Engineer: The target is a GIN domain-containing protein from Flavobacteriaceae.

Target sequence: MRSLNQEKDPEIYTNGDFKLHLVSERIRVTADNYSNFYLEGETGYLNLYIAAGDSRIEADKMRAGTVEIQHRGTNKLFVNPQEVLKGEIRSTGDVISINRPATVDIETFYTGRLYFQAP

Starting nanobody sequence: QVQLQESGGGLVQAGGSLRLSCAASGTIYKKTWDGWYRQAPGKQREWVAGIYTSGNTTYADFVKGRFTISRDNAKNTVFLQMNSLKPEDTAVYYCNRFDLNNPSEPSPWGKGTQVTVSS

This is the structural model for those sequences.
């Protein structure tokens, strides 16, 4: 597992299996292939753009103030939003939020659904 | 624009305590993630603790219960109570306020306050 201190807003393009520990103000993740990606740490803003593919992204141990997603992939996306969860689920892949933040603004366009593991 | 001013730093012997303050003025944000960070000479800035507008708090692992972050919304001020201080806590401490509703906007930093812990 790698740990990165906050000096910059990391932008991550996943094209392989990674496990990362990050603390930063902002994190952007782009995925469009087949991979297992594990993200943990603390951030103010987690932007997850899953443009295509069957990547499984586990960010349930990343505490994020705002999580914004565009989920066009077919695999599961796990998130841990603290205050705001927003974005779109556009394909078959589900989004699993391990908590329920005060603001939830998710639109679904096909068969993928948003599930909460806590009230 | 929000402006931040840290205070409360100083010289203290190991085992001692200090309380840092971060006074915010200017624009009022509805949802924030406020944080304390520190930077020792020759090292990268590292996150210490965070607090959401909701009152939820998070801490870096090295804190191990020694520090407590808190917030007084009426005074628009965030605090860091530091107990059981160690020489390795010597650093300039900065506060930061992140707007969770506009997460793409730059986050301002305070000017910092020096904490020096003697052995």

Analyst: All structures and binding effects here are computational predictions, with no experimental measurements behind them.

Engineer: Numbering sequentially along each chain, the first variant changes the nanobody's Tyr52 to Phe and Ser54 to Ala in CDR2, and Asn96 to Asp in CDR3. Tyr52 rests against target Gly65, Gln82 and Glu83, while Ser54 and Asn96 hydrogen-bond to target Glu83 and Glu25, respectively. How does it fare?

Analyst: Far worse in the prediction, with no reliable pose. Two hydroxyls disappear and a negative charge arrives near a glutamate. Either could hurt, but the effects can't be separated.

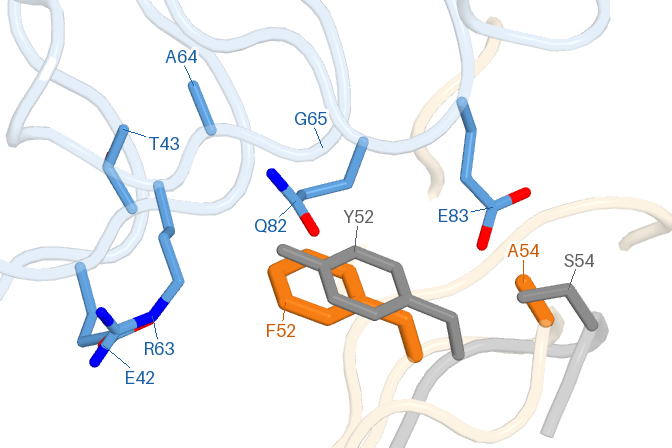
Tyr52 to Phe and Ser54 to Ala near target Gly65, Gln82 and Glu83, with old side chains gray, new ones orange and target residues blue. In every panel, a dashed line is a polar contact in that particular model; only those that persist from model to model count as bonds in the text.

Engineer: Trp33 in CDR1 lies against target Glu42, Thr43 and Gly44. Does Trp33 to Ser weaken or strengthen the association?

Analyst: It is predicted to weaken it greatly, leaving no dependable placement. Serine is probably too small to cover that stretch as a ring does.

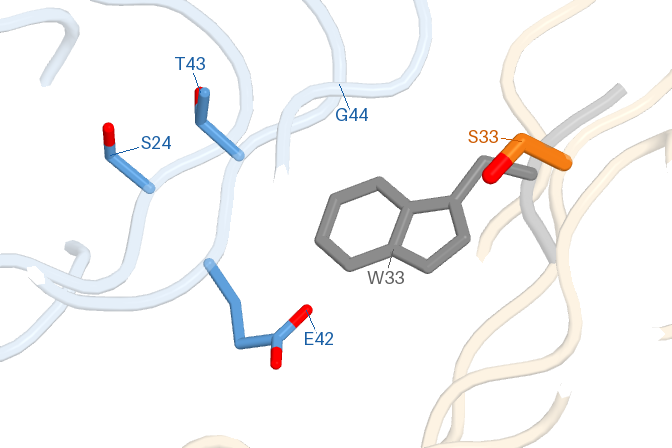
Trp33 to Ser, overlaid on the parent's pose, beside target Glu42, Thr43 and Gly44.

Engineer: Leu100 in CDR3 contacts target Gly44, Gly65 and Glu83, and its backbone hydrogen-bonds to target Thr66. Would Leu100 to Pro be worth keeping?

Analyst: No, predicted binding declines sharply and the pose becomes uncertain. Proline lacks leucine's reach and a backbone NH, so both the packing and the hydrogen bond may suffer.

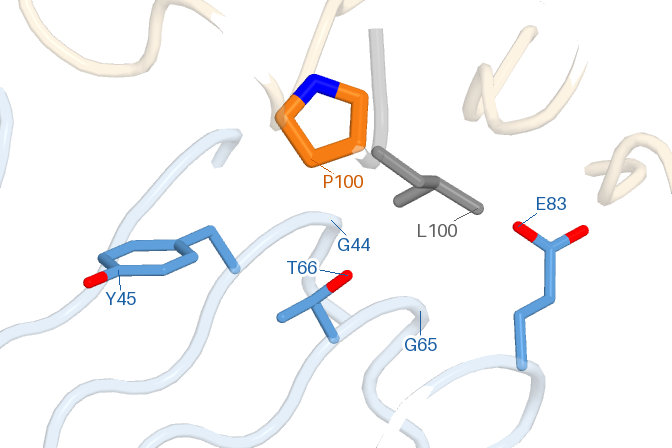
Leu100 to Pro near target Gly44, Gly65, Thr66 and Glu83.

Engineer: Would Tyr52 to Ile alone, replacing the ring against target Gly65, Gln82 and Glu83, be a step backward?

Analyst: Yes, modelled binding worsens badly, and no convincing complex forms. A shorter, branched side chain probably cannot span the same surface.

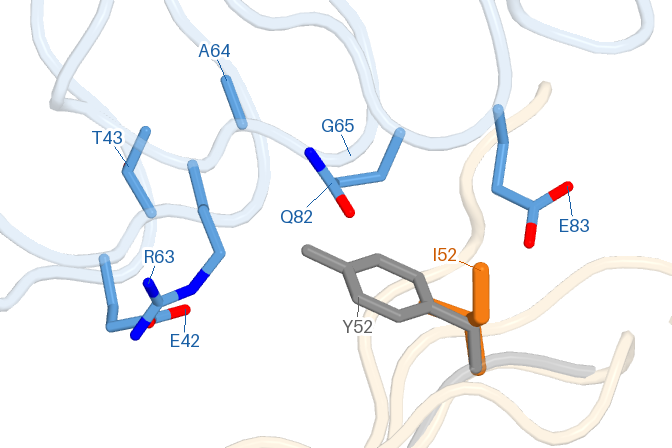
Tyr52 to Ile, overlaid on the parent's pose, near target Gly65, Gln82 and Glu83.

Engineer: In CDR3, Asn96 bonds to target Glu25, Asn101 grazes target Val84, and Pro103 sits against target Tyr45 with a backbone hydrogen bond to target Arg26. How would Asn96 to Gln, Asn101 to Gln and Pro103 to Arg change the interaction?

Analyst: They are expected to weaken it severely, with no clear pose. Losing proline may loosen the loop, though any of the three could be responsible.

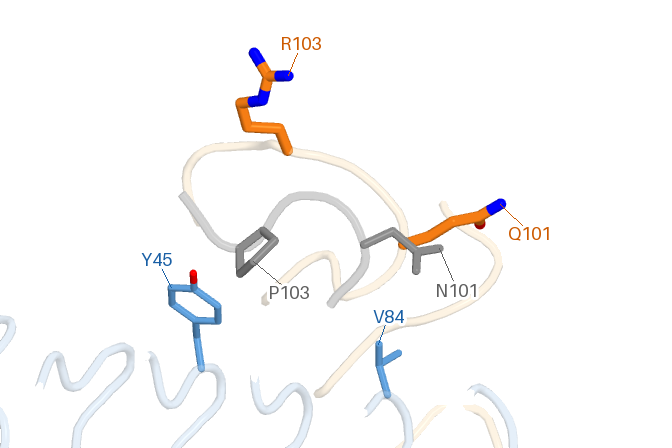
Pro103 to Arg and Asn101 to Gln, overlaid on the parent's pose, near target Tyr45 and Val84.

Engineer: Glu105 in CDR3 hydrogen-bonds through its backbone to target Arg26. Does Glu105 to Gln compromise binding?

Analyst: No, it roughly matches the parent in the prediction, and the parent stays. The backbone bond survives, which suggests the charge matters little.

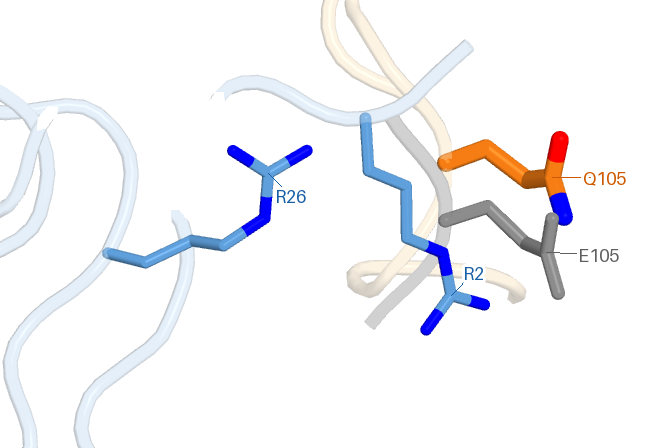
Glu105 to Gln near target Arg2 and Arg26.

Engineer: Phe98 in CDR3 touches target Glu25, Arg26, Gly44 and Tyr45. How does Phe98 to Ile fare?

Analyst: Better, as computed, so it becomes the parent. Ile98 keeps only the contacts with Glu25 and Arg26, but its neighbours adjust. Tyr52 now hydrogen-bonds to the backbone of target Gly65, Asn101's backbone bonds to target Lys86, and Pro103 meets target Thr66. Ser54 and Asn96 lose their hydrogen bonds, and the nanobody's Thr58 leaves target Arg63. The smaller side chain may let the loops settle more comfortably.

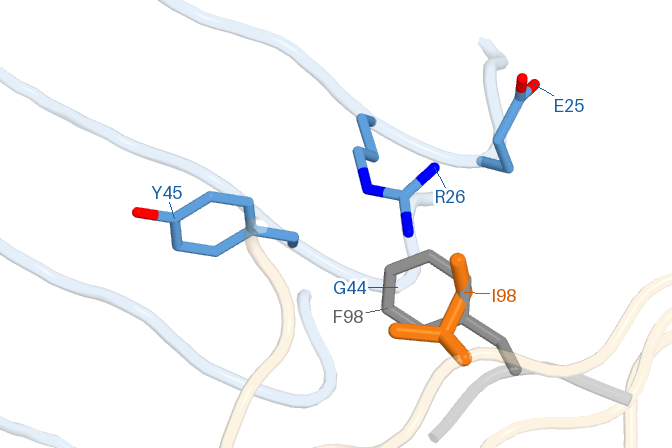
Phe98 to Ile near target Glu25, Arg26, Gly44 and Tyr45.

Engineer: In this parent, Lys31 in CDR1 hydrogen-bonds to target Thr103, Trp33 covers target Thr43 and Gly44, and Glu105 keeps its backbone bond to target Arg26. Do Lys31 to Arg, Trp33 to Tyr and Glu105 to Asp weaken or strengthen the association?

Analyst: They strengthen it in the model, and all three are carried forward. Arg31 holds Thr103 and also bonds to the backbone of target Glu83. Tyr33 keeps the ring contacts while adding packing and a hydrogen bond with target Glu42. Asp105 retains the backbone bond.

Elsewhere, Asn96 packs against target Glu25 and Ile98 reaches target Gly44, while Asn101, Ser104 and Ser107 lose contacts with target Lys86, Tyr45 and Arg26, respectively. The new hydrogen-bond donors plausibly suit this oxygen-rich surface, but no edit can be credited individually.

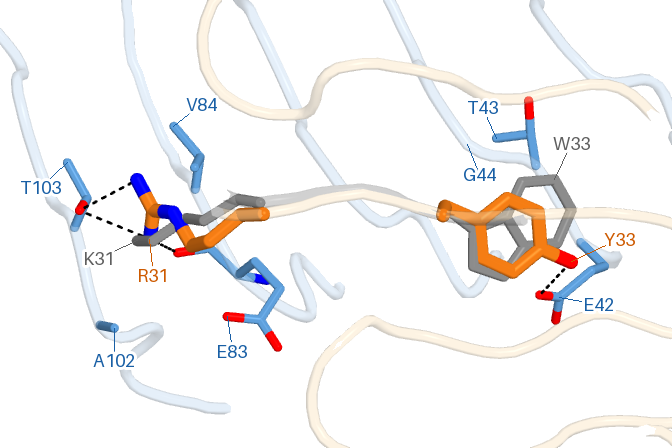
Trp33 to Tyr and Lys31 to Arg near target Glu42, Thr43, Gly44, Glu83 and Thr103.

Engineer: Arg31 now links target Thr103 and the Glu83 backbone. Would Arg31 to Ile be worth adopting?

Analyst: No, expected binding falls steeply. Ile31 finds no lasting contact and the pose shifts, with Tyr33 slipping off target Glu42 and Thr43, and Asn96 off target Glu25. A long hydrogen-bond donor seems to anchor this edge.

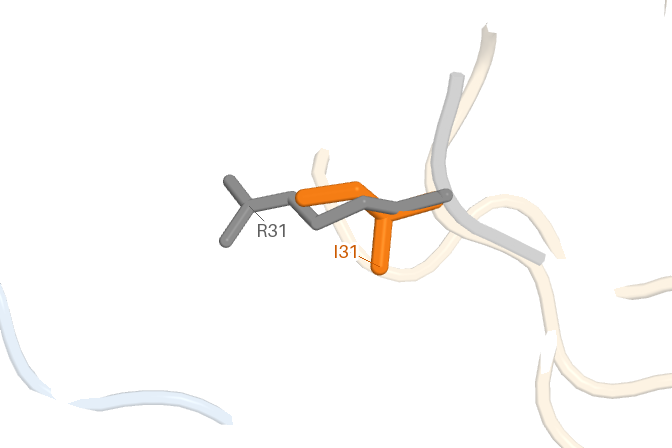
Arg31 to Ile, with the parent laid onto the new pose and no target residue near enough to draw.

Engineer: Leu100 currently lies against target Gly65 and Glu83, with its backbone bond to target Thr66. Would Leu100 to Ile be a step backward?

Analyst: Yes, a large one in the prediction. Ile100 keeps the same contacts, so they don't explain it. Branching next to the backbone may fit this loop poorly.

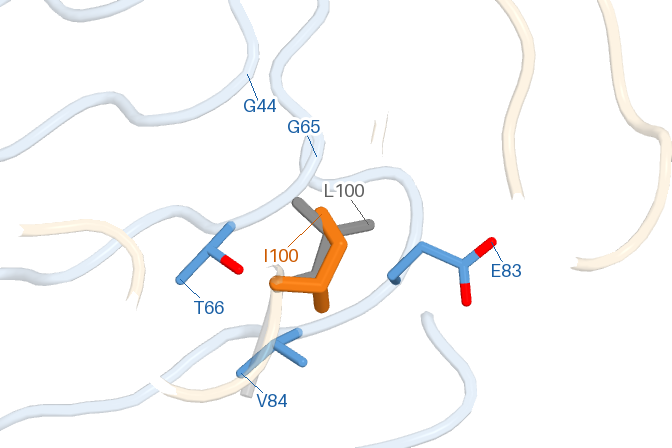
Leu100 to Ile near target Gly65, Thr66 and Glu83.

Engineer: Tyr52 bonds to the backbone of target Gly65 and packs against it and target Gln82 and Glu83. How would Tyr52 to Leu change the interaction?

Analyst: It would greatly weaken the modelled interaction. The pose moves and Leu52 touches only Glu83. Like isoleucine, leucine offers neither a flat ring nor a hydroxyl, which probably explains both results.

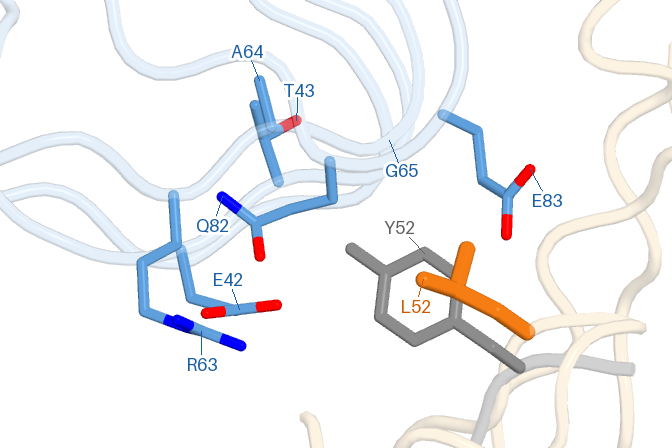
Tyr52 to Leu near target Gly65, Gln82 and Glu83.

Engineer: Ser107 in CDR3 only brushes target Arg26. Does Ser107 to Thr compromise binding?

Analyst: No, predicted binding is about level, and the parent is retained. Thr107 hydrogen-bonds to Arg26, but a bond at this edge apparently adds little.

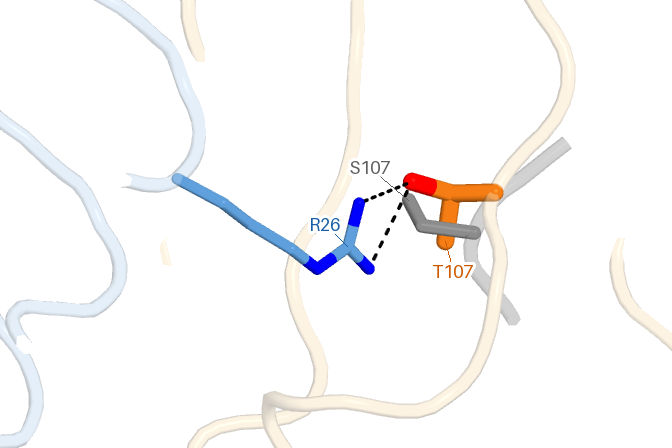
Ser107 to Thr beside target Arg26.

Engineer: Tyr33 covers target Glu42 through Gly44 and bonds to Glu42. Pro103 contacts target Tyr45 and Thr66, and both it and Asp105 make backbone bonds to target Arg26. How does a variant with Tyr33 to Ile, Pro103 to Ile and Asp105 to Asn fare?

Analyst: Far worse as computed, without a trustworthy pose. Glutamine was tolerated at 105, so losing the aromatic ring or the proline is the likelier cause, though neither is isolated here.

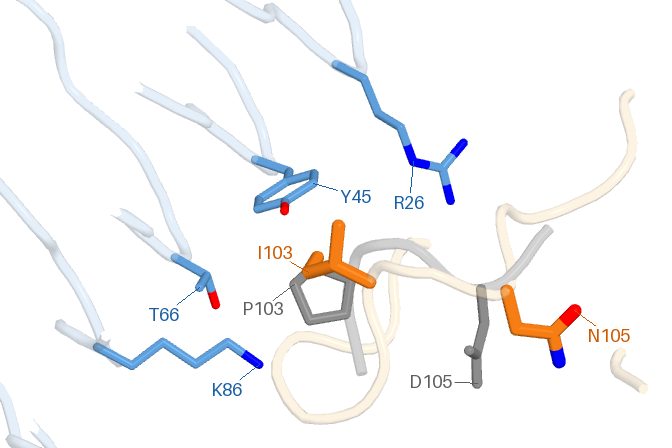
Pro103 to Ile and Asp105 to Asn, overlaid on the parent's pose, near target Arg26, Tyr45 and Thr66.

Engineer: Ser104 in CDR3 makes only glancing contact with target Arg26 and Tyr45. Does Ser104 to Tyr weaken or strengthen the association?

Analyst: It weakens the predicted association. Tyr104 packs against Tyr45, but Tyr33 loses target Thr43. Extra bulk here may nudge the rest of the interface out of place.

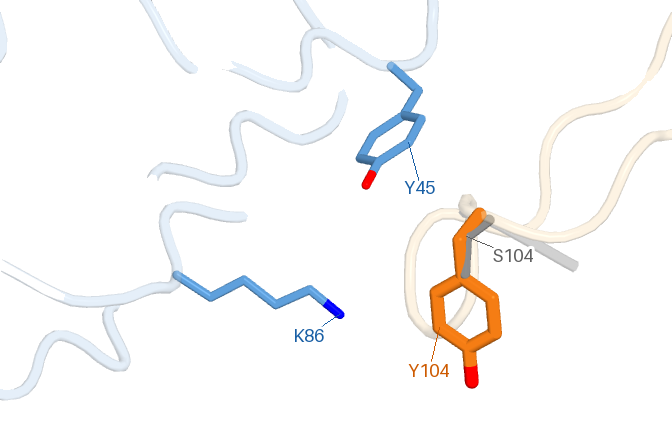
Ser104 to Tyr near target Tyr45 and Lys86.

Engineer: Arg31 bonds to target Glu83 and Thr103, Ile98 touches target Glu25, Arg26 and Gly44, and Leu100 meets target Gly65, Thr66 and Glu83. Would Arg31 to Gln, Ile98 to Leu and Leu100 to Val be worth keeping?

Analyst: No, computed binding drops heavily and no pose is credible. Glutamine is shorter than arginine and uncharged, and valine branches like the unfavorable Ile100. Leu98 can't be judged separately.

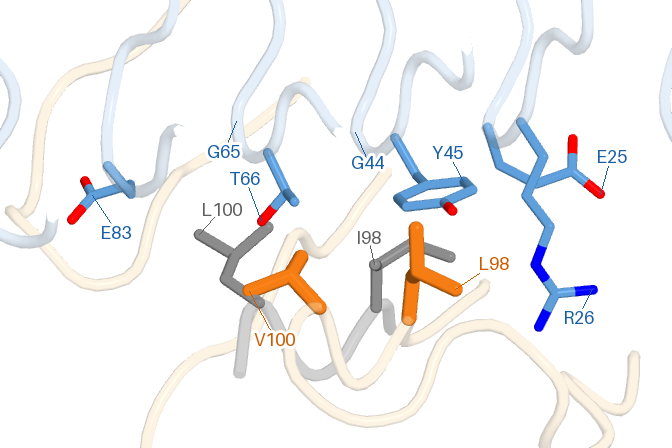
Ile98 to Leu and Leu100 to Val near target Glu25, Arg26, Gly65 and Glu83.

Engineer: Would Ser107 to Lys, at that faint contact with target Arg26, be a step backward?

Analyst: Yes, modelled binding is much worse. Lys107 still hardly reaches Arg26. Asn101 and Ser104 regain target Lys86 and Tyr45, but Arg31 loses target Glu83 and Tyr33 loses target Thr43. Since neutral threonine was tolerated, repulsion from the arginine is a plausible cause.

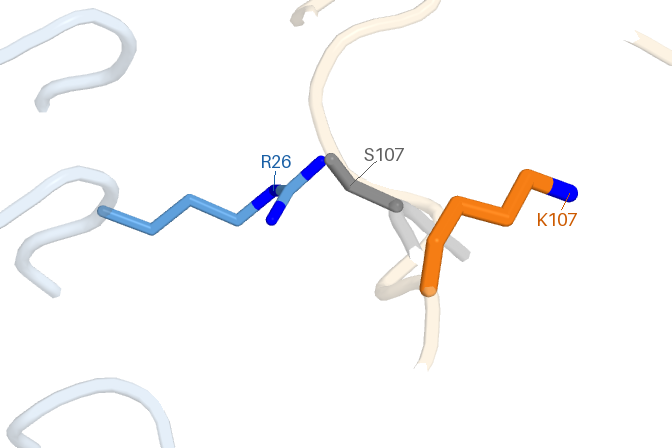
Ser107 to Lys beside target Arg26.

Engineer: How would Leu100 to His, at the contact with target Gly65, Thr66 and Glu83, change the interaction?

Analyst: It is predicted to weaken it greatly. His100 bonds to Glu83 and packs against it and target Val84, abandoning Gly65 and Thr66. The nanobody's Tyr52 and Thr53 gain hydrogen bonds to target Glu42 and Glu83, respectively. However, Arg31 loses Glu83, Tyr33 loses its packing on Glu42, and Pro103 loses its bond to target Arg26. The new polar contacts apparently can't replace leucine's fit.

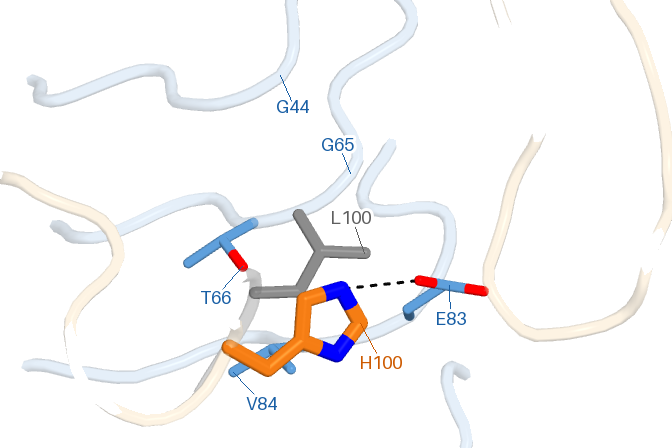
Leu100 to His near target Gly65, Thr66, Glu83 and Val84.

Engineer: Arg31 holds target Glu83 and Thr103, Ile98 lies by target Glu25, Arg26 and Gly44, and Leu100 by target Gly65, Thr66 and Glu83. Do Arg31 to Asn, Ile98 to Gln and Leu100 to Phe compromise binding?

Analyst: Yes, severely in the prediction, with no settled pose. A shorter donor, a polar replacement and a bulkier ring arrive together, and any might disturb the fit.

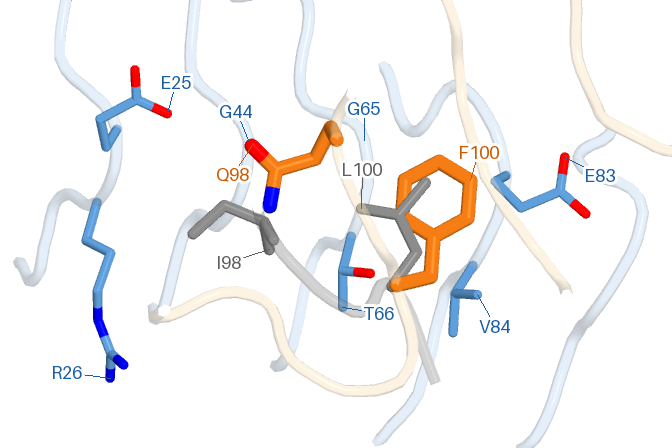
Leu100 to Phe and Ile98 to Gln near target Glu25, Arg26, Gly65 and Glu83.

Engineer: Which design is best overall?

Analyst: The one carrying Lys31 to Arg, Trp33 to Tyr, Phe98 to Ile and Glu105 to Asp. It is predicted to bind far better than the start, with a confidently modelled interface.

Final sequence: QVQLQESGGGLVQAGGSLRLSCAASGTIYKRTYDGWYRQAPGKQREWVAGIYTSGNTTYADFVKGRFTISRDNAKNTVFLQMNSLKPEDTAVYYCNRIDLNNPSDPSPWGKGTQVTVSS

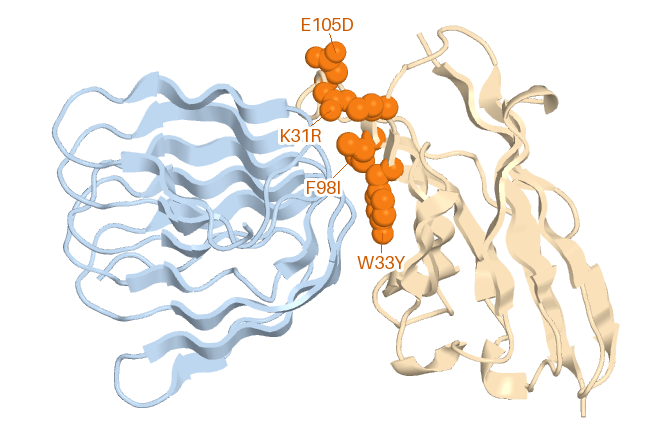
The final complex, with the target pale blue, the nanobody pale orange and the changed side chains as orange spheres.

Engineer: What does this target want from a binder?

Analyst: The predictions favor a long donor, arginine, at nanobody position 31 for target Glu83 and Thr103. They favor an aromatic ring at 33 over target Glu42 through Gly44, and tyrosine at 52 against target Gly65, Gln82 and Glu83. In CDR3, they prefer isoleucine to phenylalanine at 98, and specifically leucine at 100.

The backbones of Pro103 and Asp105 hold target Arg26, and the side chain at 105 appears less critical. Thr58 and framework Trp47 support the contact with target Glu42, while Asn96 and framework Tyr37 and Trp109 pack against target Glu25.

The predictions argue against losing the ring at 33 or 52, isoleucine at 31, replacing Leu100, a bulky ring at 104 and lysine at 107. They also suggest that a new contact is worth little if it displaces the established ones.